Swapping side chains on a nanobody against a bacterial DNA methyltransferase

The target is a bacterial DNA methyltransferase: MQPFTQRVISVIRSIPPGRVMSYGQVAAAAGSPRAARQVVRILHSSSEKHGLPWHRVVNKLGEVAIQEEEGRYTQRVLLEGEGVEFGLGGRIDLEEYAHIPELESEPEPDEVDTDPDDIL

The starting nanobody, numbered sequentially rather than by an antibody scheme: QVQLVEYGGGSVQAGGYLRLSCVASGSSFSFANMGWYRQAPGKERELVASIISDGYTVYADSVKGRFTISRDNAKNTVYLQMNSLKPEDTAVYYCAALSLRGGPKTYWGQGTQVTVSS

Computed backbone of the complex, before any changes:
Amino acid sequence: MQPFTQRVISVIRSIPPGRVMSYGQVAAAAGSPRAARQVVRILHSSSEKHGLPWHRVVNKLGEVAIQEEEGRYTQRVLLEGEGVEFGLGGRIDLEEYAHIPELESEPEPDEVDTDPDDIL
Amino acid sequence: QVQLVEYGGGSVQAGGYLRLSCVASGSSFSFANMGWYRQAPGKERELVASIISDGYTVYADSVKGRFTISRDNAKNTVYLQMNSLKPEDTAVYYCAALSLRGGPKTYWGQGTQVTVSS
């Protein structure tokens, strides 16, 4: 497993119930602030295998970003069950609900894919 | 190809119990989420209970304390223990599984009838 992937899994696993992180925040905490799209790929490939709380990761607008309608509904219901409130437009107030993970060391740039999709 | 098959539906009197199971075939790994939905006549399908791969669970308010969802990842099976059944629990119960591999996709069973009479 690549070091960045392992760090992403660790960051996501650390998100407590009732808190969320954006894809970009996860990427930054894992050492590559511009790798939000790689975080999406890791969630898709690793959540089932590693038992990740995938539902606690949202986009930077506080929106559930899953495009598949039933998966989007499922993620919302899971978060509501943890006490997360959705406001107007289906947006979570990230200032209230964001988890701020503790970094063990200052991250260094990685050679991972850095896609400029800023909504993640 | 992923297929979900529900078992354990039937008719019971109010206050009774049933245990539903849903077996997933065509996949050798855990889903990101498995759950139970229900649809009563004239109503929209609603979530009853959901469990993600780490064991975290969510329940509809109407079933909290009466229903318990559990999952056996080795068997690709999800269970719903339904206790203290009420006539308003009468519905077709559907198993659903969410896969994230290759992009999010939800798979559905064909449903099993649960009928609770007074």

Every structure and outcome here is a computed prediction, with no experiment to confirm it.

Is the V58Y/L100Y/T106R variant predicted to bind better than the starting design, our first parent? No, far worse. In the parent, V58 rests on target L78 and G81, L100 on target H44 and W54, and T106 hydrogen-bonds to target E68. All three grow larger, so crowding is plausible, but the variant cannot be placed reliably enough to tell.

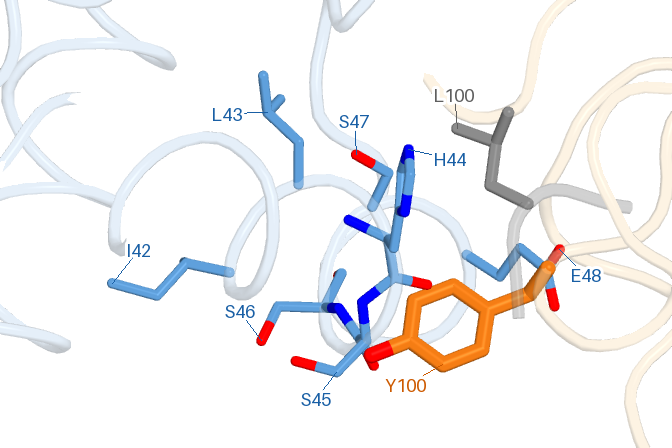
L100Y laid onto the parent's pose near target H44, S47 and E48, with the old side chain gray, the new one orange and target residues blue. The close-ups each come from a single predicted structure, whose polar contacts are dashed; the text follows the consensus of the predictions, so the two can differ.

Should we worry about what S50G/S53D/V58L/L100W does to binding? Yes, it is predicted to worsen sharply. The binder's two serines only graze the target, while V58 and L100 pack against it. Tryptophan may be too big for the space by target H44 and W54, though no trustworthy pose emerges to show it.

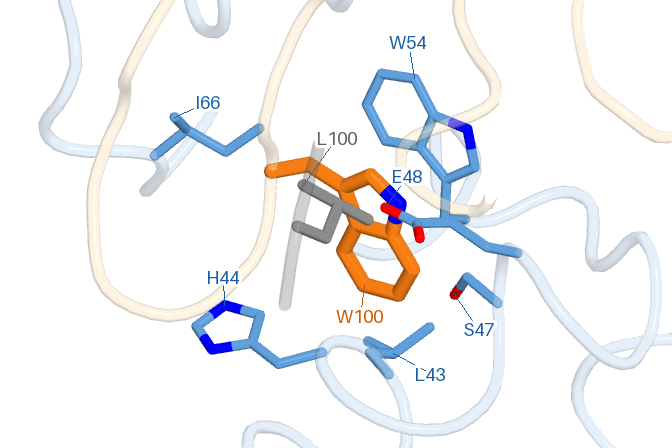
L100W overlaid on the parent's pose, beside target H44, W54 and I66.

Is S30K/N33F/L100Y/R101T an upgrade over the parent? No, it is a predicted downgrade. Binder F33 adds target W54 and L78 to its contact with T74, and binder Y100 adds target L43, S47 and I66. However, T101 gives up the arginine's backbone hydrogen bond to target H44 and bonds to E48 instead, and binder L98 leaves target G71. Broader packing does not guarantee a better result.

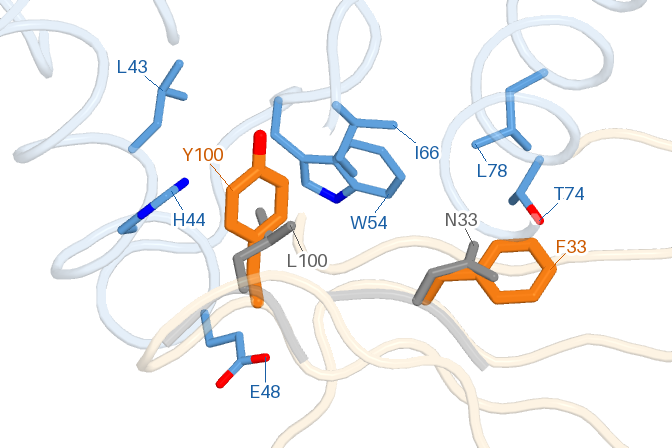
L100Y and N33F among target H44, W54, I66, T74 and L78.

True or false: Y56N would boost affinity. False; predicted affinity stays about level, and the parent is kept. In the binder's CDR2 loop, Y56 lies against target E82, which the shorter asparagine hardly reaches. Nearby, binder I52 picks up target H55 and binder S53 bonds to the backbone of target S47, perhaps offsetting the loss.

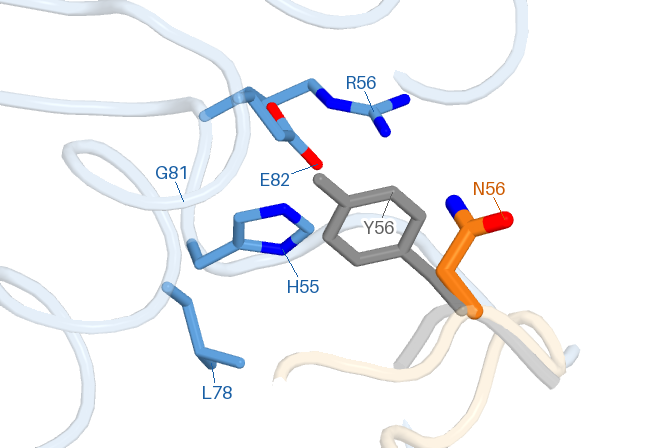
Y56N near target H55, R56 and E82.

Is L98Y predicted to make the better binder? No, a far worse one. L98, in the binder's CDR3 loop, sits against target W54 and G71. The variant finds no dependable pose, but as this is a lone swap, the likely lesson is that tyrosine's rigid ring and polar tip fit poorly there.

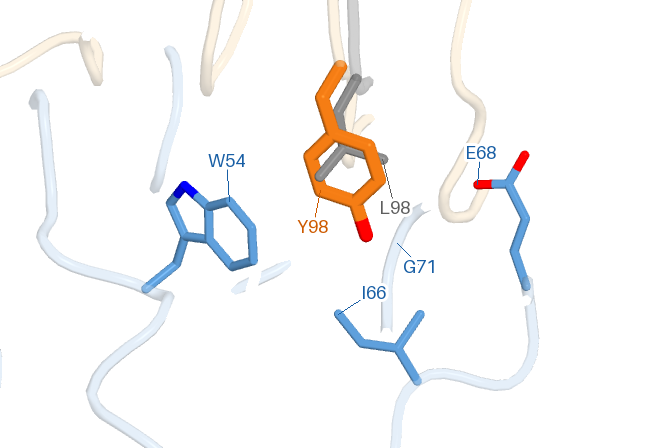
L98Y beside target W54, I66 and G71.

Is A32I any cause for concern? Yes, binding is predicted to fall steeply. A32, in the binder's CDR1 loop, nestles against target W54 and makes a backbone hydrogen bond with it. Isoleucine still touches W54 and reaches target S47 and E48, but the bond disappears. Its branched bulk probably holds the backbone too far away.

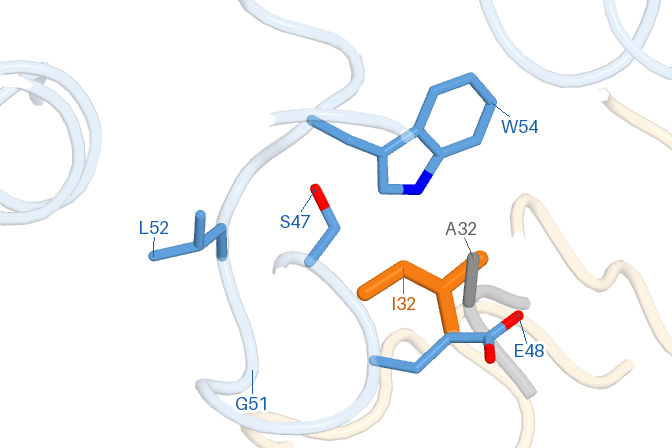
A32I with target S47, E48 and W54.

Does F29Y count as an upgrade for binding? Yes, it is a predicted upgrade, and it becomes the parent. F29 in CDR1 only brushes target E48, and the tyrosine makes no lasting contact with the target, so the contacts do not explain the gain.

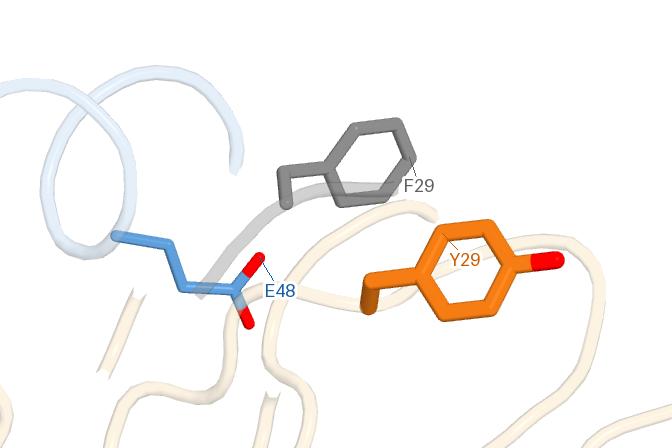
F29Y and target E48.

True or false: L100F would raise affinity. False; computed affinity is about the same, so the swap is not kept. The ring retains leucine's contacts with target H44, W54 and E48 and extends to S47 and I66. Binder Y37 gains a hydrogen bond to target T74, but binder R101 loses its backbone bond to target H44. These changes may cancel out.

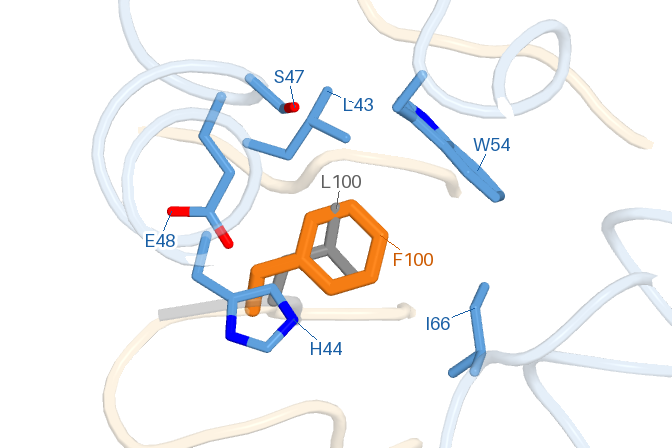
L100F among target H44, S47, W54 and I66.

Is Y56I/V58I/L100F predicted to outdo the parent? Yes, it is predicted better, and all three swaps carry forward. In this parent, Y56 hydrogen-bonds to the backbone of target L78, G81 and E82, whereas I56 lies on target P53. Binder position 58 moves from target V77 and L78 to L78, G81 and E82, and F100 again adds target S47 and I66. Since L100F alone changes little, the isoleucines probably matter, perhaps by fitting nonpolar surface to the target's proline and helix, and perhaps only together with the ring.

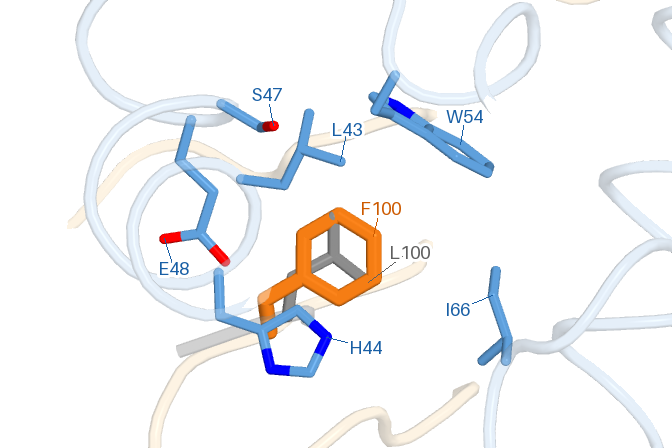
L100F with target H44, E48, W54 and I66.

Should F31G/L98F/F100L/P104Q make us uneasy? Yes, modelled binding is much weaker. The parent's L98, F100 and P104 together cover target W54, H44 and I66, while its F31 only skims target E48. The variant has no reliable placement. A ring at 98 recalls L98Y, but this round cannot separate the four swaps.

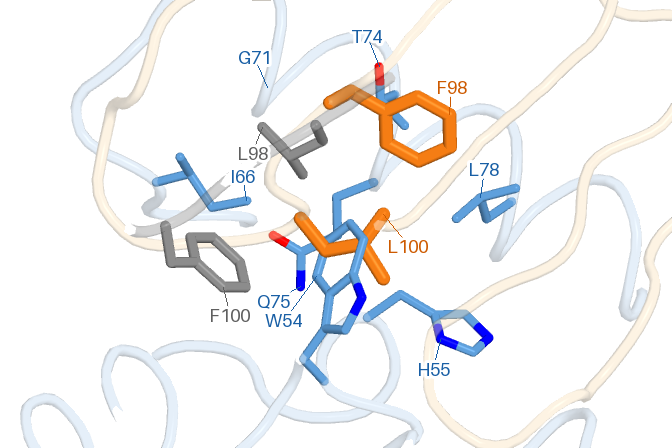
F100L and L98F laid onto the parent's pose near target W54, I66 and G71.

Is Y29F/I56Y/F100L/R101S a step up from the parent? No, it is a large predicted step down. Three swaps undo changes adopted earlier. L100 keeps target H44 and W54 but loses S47, I66 and the backbone bond to E48, and Y56 meets target P17 instead of P53. S101 gives up the arginine's salt bridge to target E48, so the CDR3 loop's hold on that glutamate seems to loosen at two positions at once.

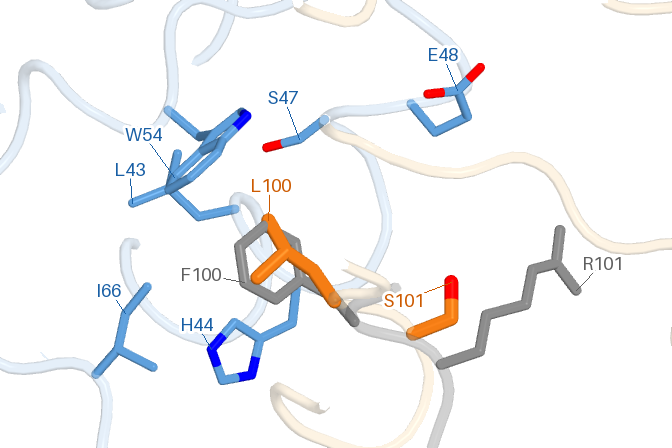
F100L and R101S near target H44, E48 and W54.

True or false: N33T would strengthen binding. False; predicted affinity goes down. N33 in CDR1 leans on target W54, while threonine makes only glancing contact with target W54 and T74. It branches closer to the backbone and lacks asparagine's flat amide, which may leave it poorly shaped to meet the ring.

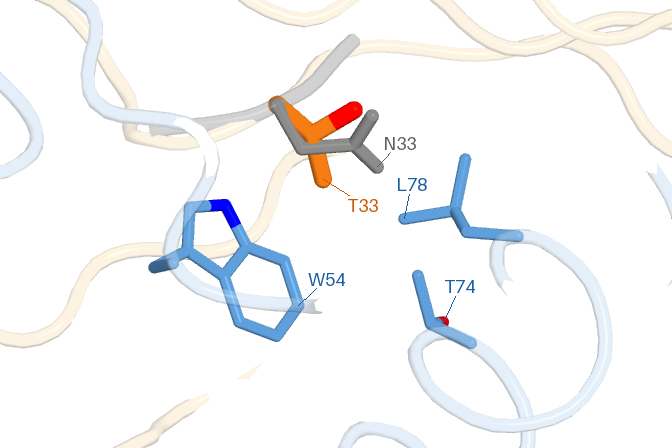
N33T beside target W54, T74 and L78.

Is S30V/N33E/S50F/I52V expected to be the better binder? No, it is predicted worse. Binder E33 leaves target W54 to hydrogen-bond with H55, and binder F50 fills in against target T74 and L78. The smaller V52 keeps target H55 but lets go of G51 and W54. The whole pose shifts, and binder A32 loses both its bond and its packing with target W54. The new contacts apparently do not repay the retreat from that tryptophan.

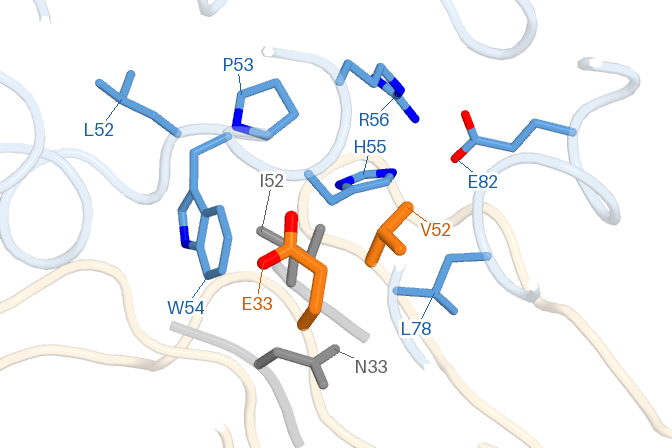
I52V and N33E near target W54, H55 and L78.

Need we worry about N33T/F100I/R101K? Yes, binding is predicted to drop heavily, and no credible pose remains. N33T is already unfavorable alone. The other swaps remove the binder's ring from target H44, S47, W54 and I66 and replace the arginine paired with target E48. Keeping a positive charge with lysine does not rescue the combination.

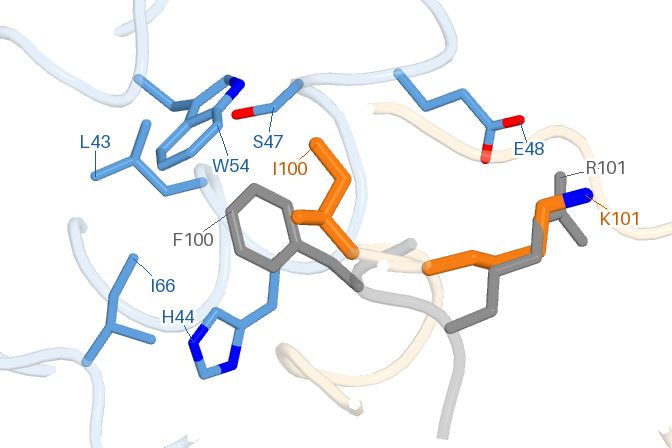
F100I and R101K overlaid on the parent's pose by target H44, E48 and W54.

Would I52L/S53T/L98M/R101N be an upgrade? No, it is a major predicted downgrade. Flexible M98 reaches beyond target W54 to G71 and T74, but binder L52 loses isoleucine's packing on target G51, W54 and H55, and neutral N101 cannot form the salt bridge to target E48. Binder A32 also parts from target W54, and binder I56 from target P53. Any of these losses could contribute.

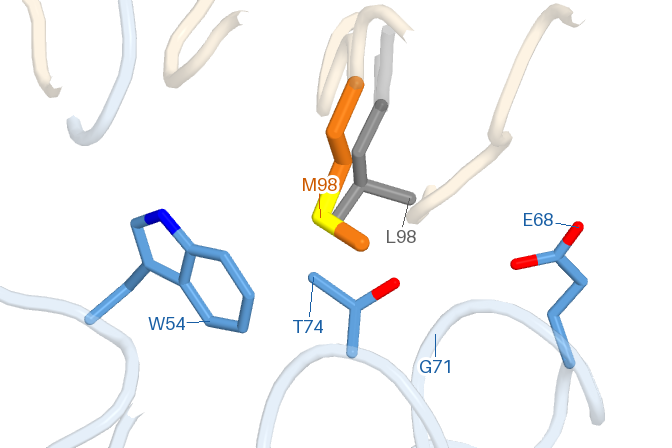
L98M with target W54, G71 and T74.

True or false: S30R/M34E/R101S/G102D would lift affinity. True, predicted affinity goes up, and this is the new parent. The long R30 settles against target E48, which serine scarcely reached. S101 trades the salt bridge for backbone and side-chain hydrogen bonds to the same glutamate, although binder S99 loses its own bond there. Binder F100 gains a backbone bond to target H44, and L98 regains target G71. Binder positions 34 and 102 have no stable target contact before or after. No single swap can take the credit, and R101S appeared in a much poorer variant earlier, so its value may depend on its neighbors.

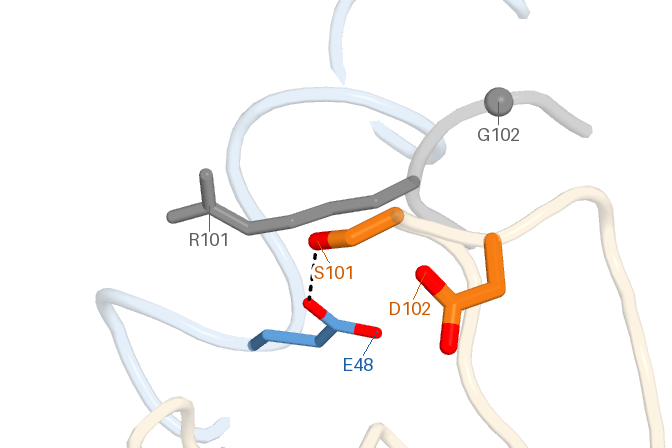
R101S and G102D near target E48.

Is A32P/F100I/P104G/T106S predicted to bind better? No, far worse. P32 still touches target W54 but loses the backbone bond, possibly because proline has no amide hydrogen. I100 drops target S47 and I66 along with the backbone bonds to H44 and E48. G104 exchanges proline's packing on target I66 and E68 for a backbone bond to G71, and S106 loses threonine's bonds to target E68. The parent stays.

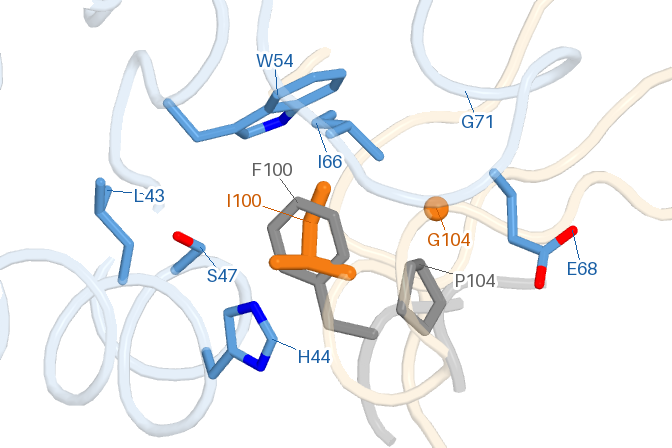
F100I and P104G among target H44, W54, I66, E68 and G71.

The best design overall carries F29Y/S30R/M34E/Y56I/V58I/L100F/R101S/G102D. It is predicted to bind far better than the start, with a confidently modelled interface.

Its sequence is: QVQLVEYGGGSVQAGGYLRLSCVASGSSYRFANEGWYRQAPGKERELVASIISDGITIYADSVKGRFTISRDNAKNTVYLQMNSLKPEDTAVYYCAALSFSDGPKTYWGQGTQVTVSS

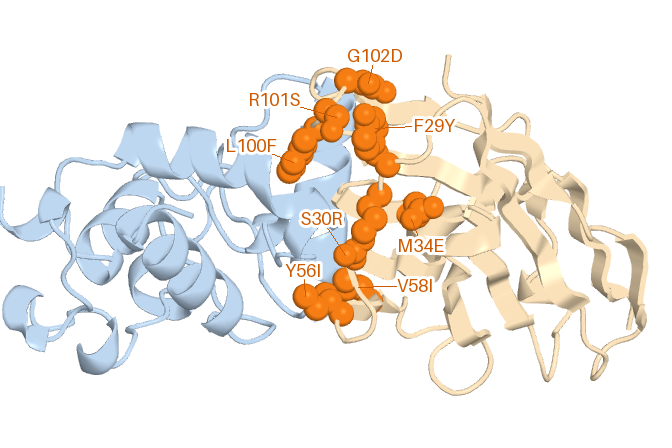
The whole final complex, with the target pale blue, the binder pale orange and side chains that differ from the start as orange spheres.

So what does this target want? The predictions favor a binder that surrounds target W54, using a small alanine at 32 that allows the backbone hydrogen bond, asparagine at 33, leucine at 98 and phenylalanine at 100. That phenylalanine also spans target H44, S47 and I66, though it brings no clear gain alone. In CDR2, they favor isoleucines at 52, 56 and 58, covering target G51, P53 and H55 and the helix face from L78 to E82. Tyrosine at binder position 29 helps for reasons the contacts do not reveal.

Around this core, the target's glutamates take polar or positive partners. Target E48 meets binder R30, S101 and the backbone of F100. Target E68 hydrogen-bonds to binder T106, with P104 packed alongside, and target E70 forms a salt bridge with the binder's framework R45. Framework Y37 and L47 add packing on target Y73 and V77.

The predictions argue against isoleucine at binder position 32, threonine at 33 and tyrosine at 98, each unfavorable alone. Tyrosine, tryptophan or isoleucine at 100 and replacements for P104 appear only in poorer combinations, so they are suspect on weaker evidence. Above all, the modelled results favor keeping the bond between binder A32 and target W54: every variant seen to lose it fares worse, whatever it gains elsewhere.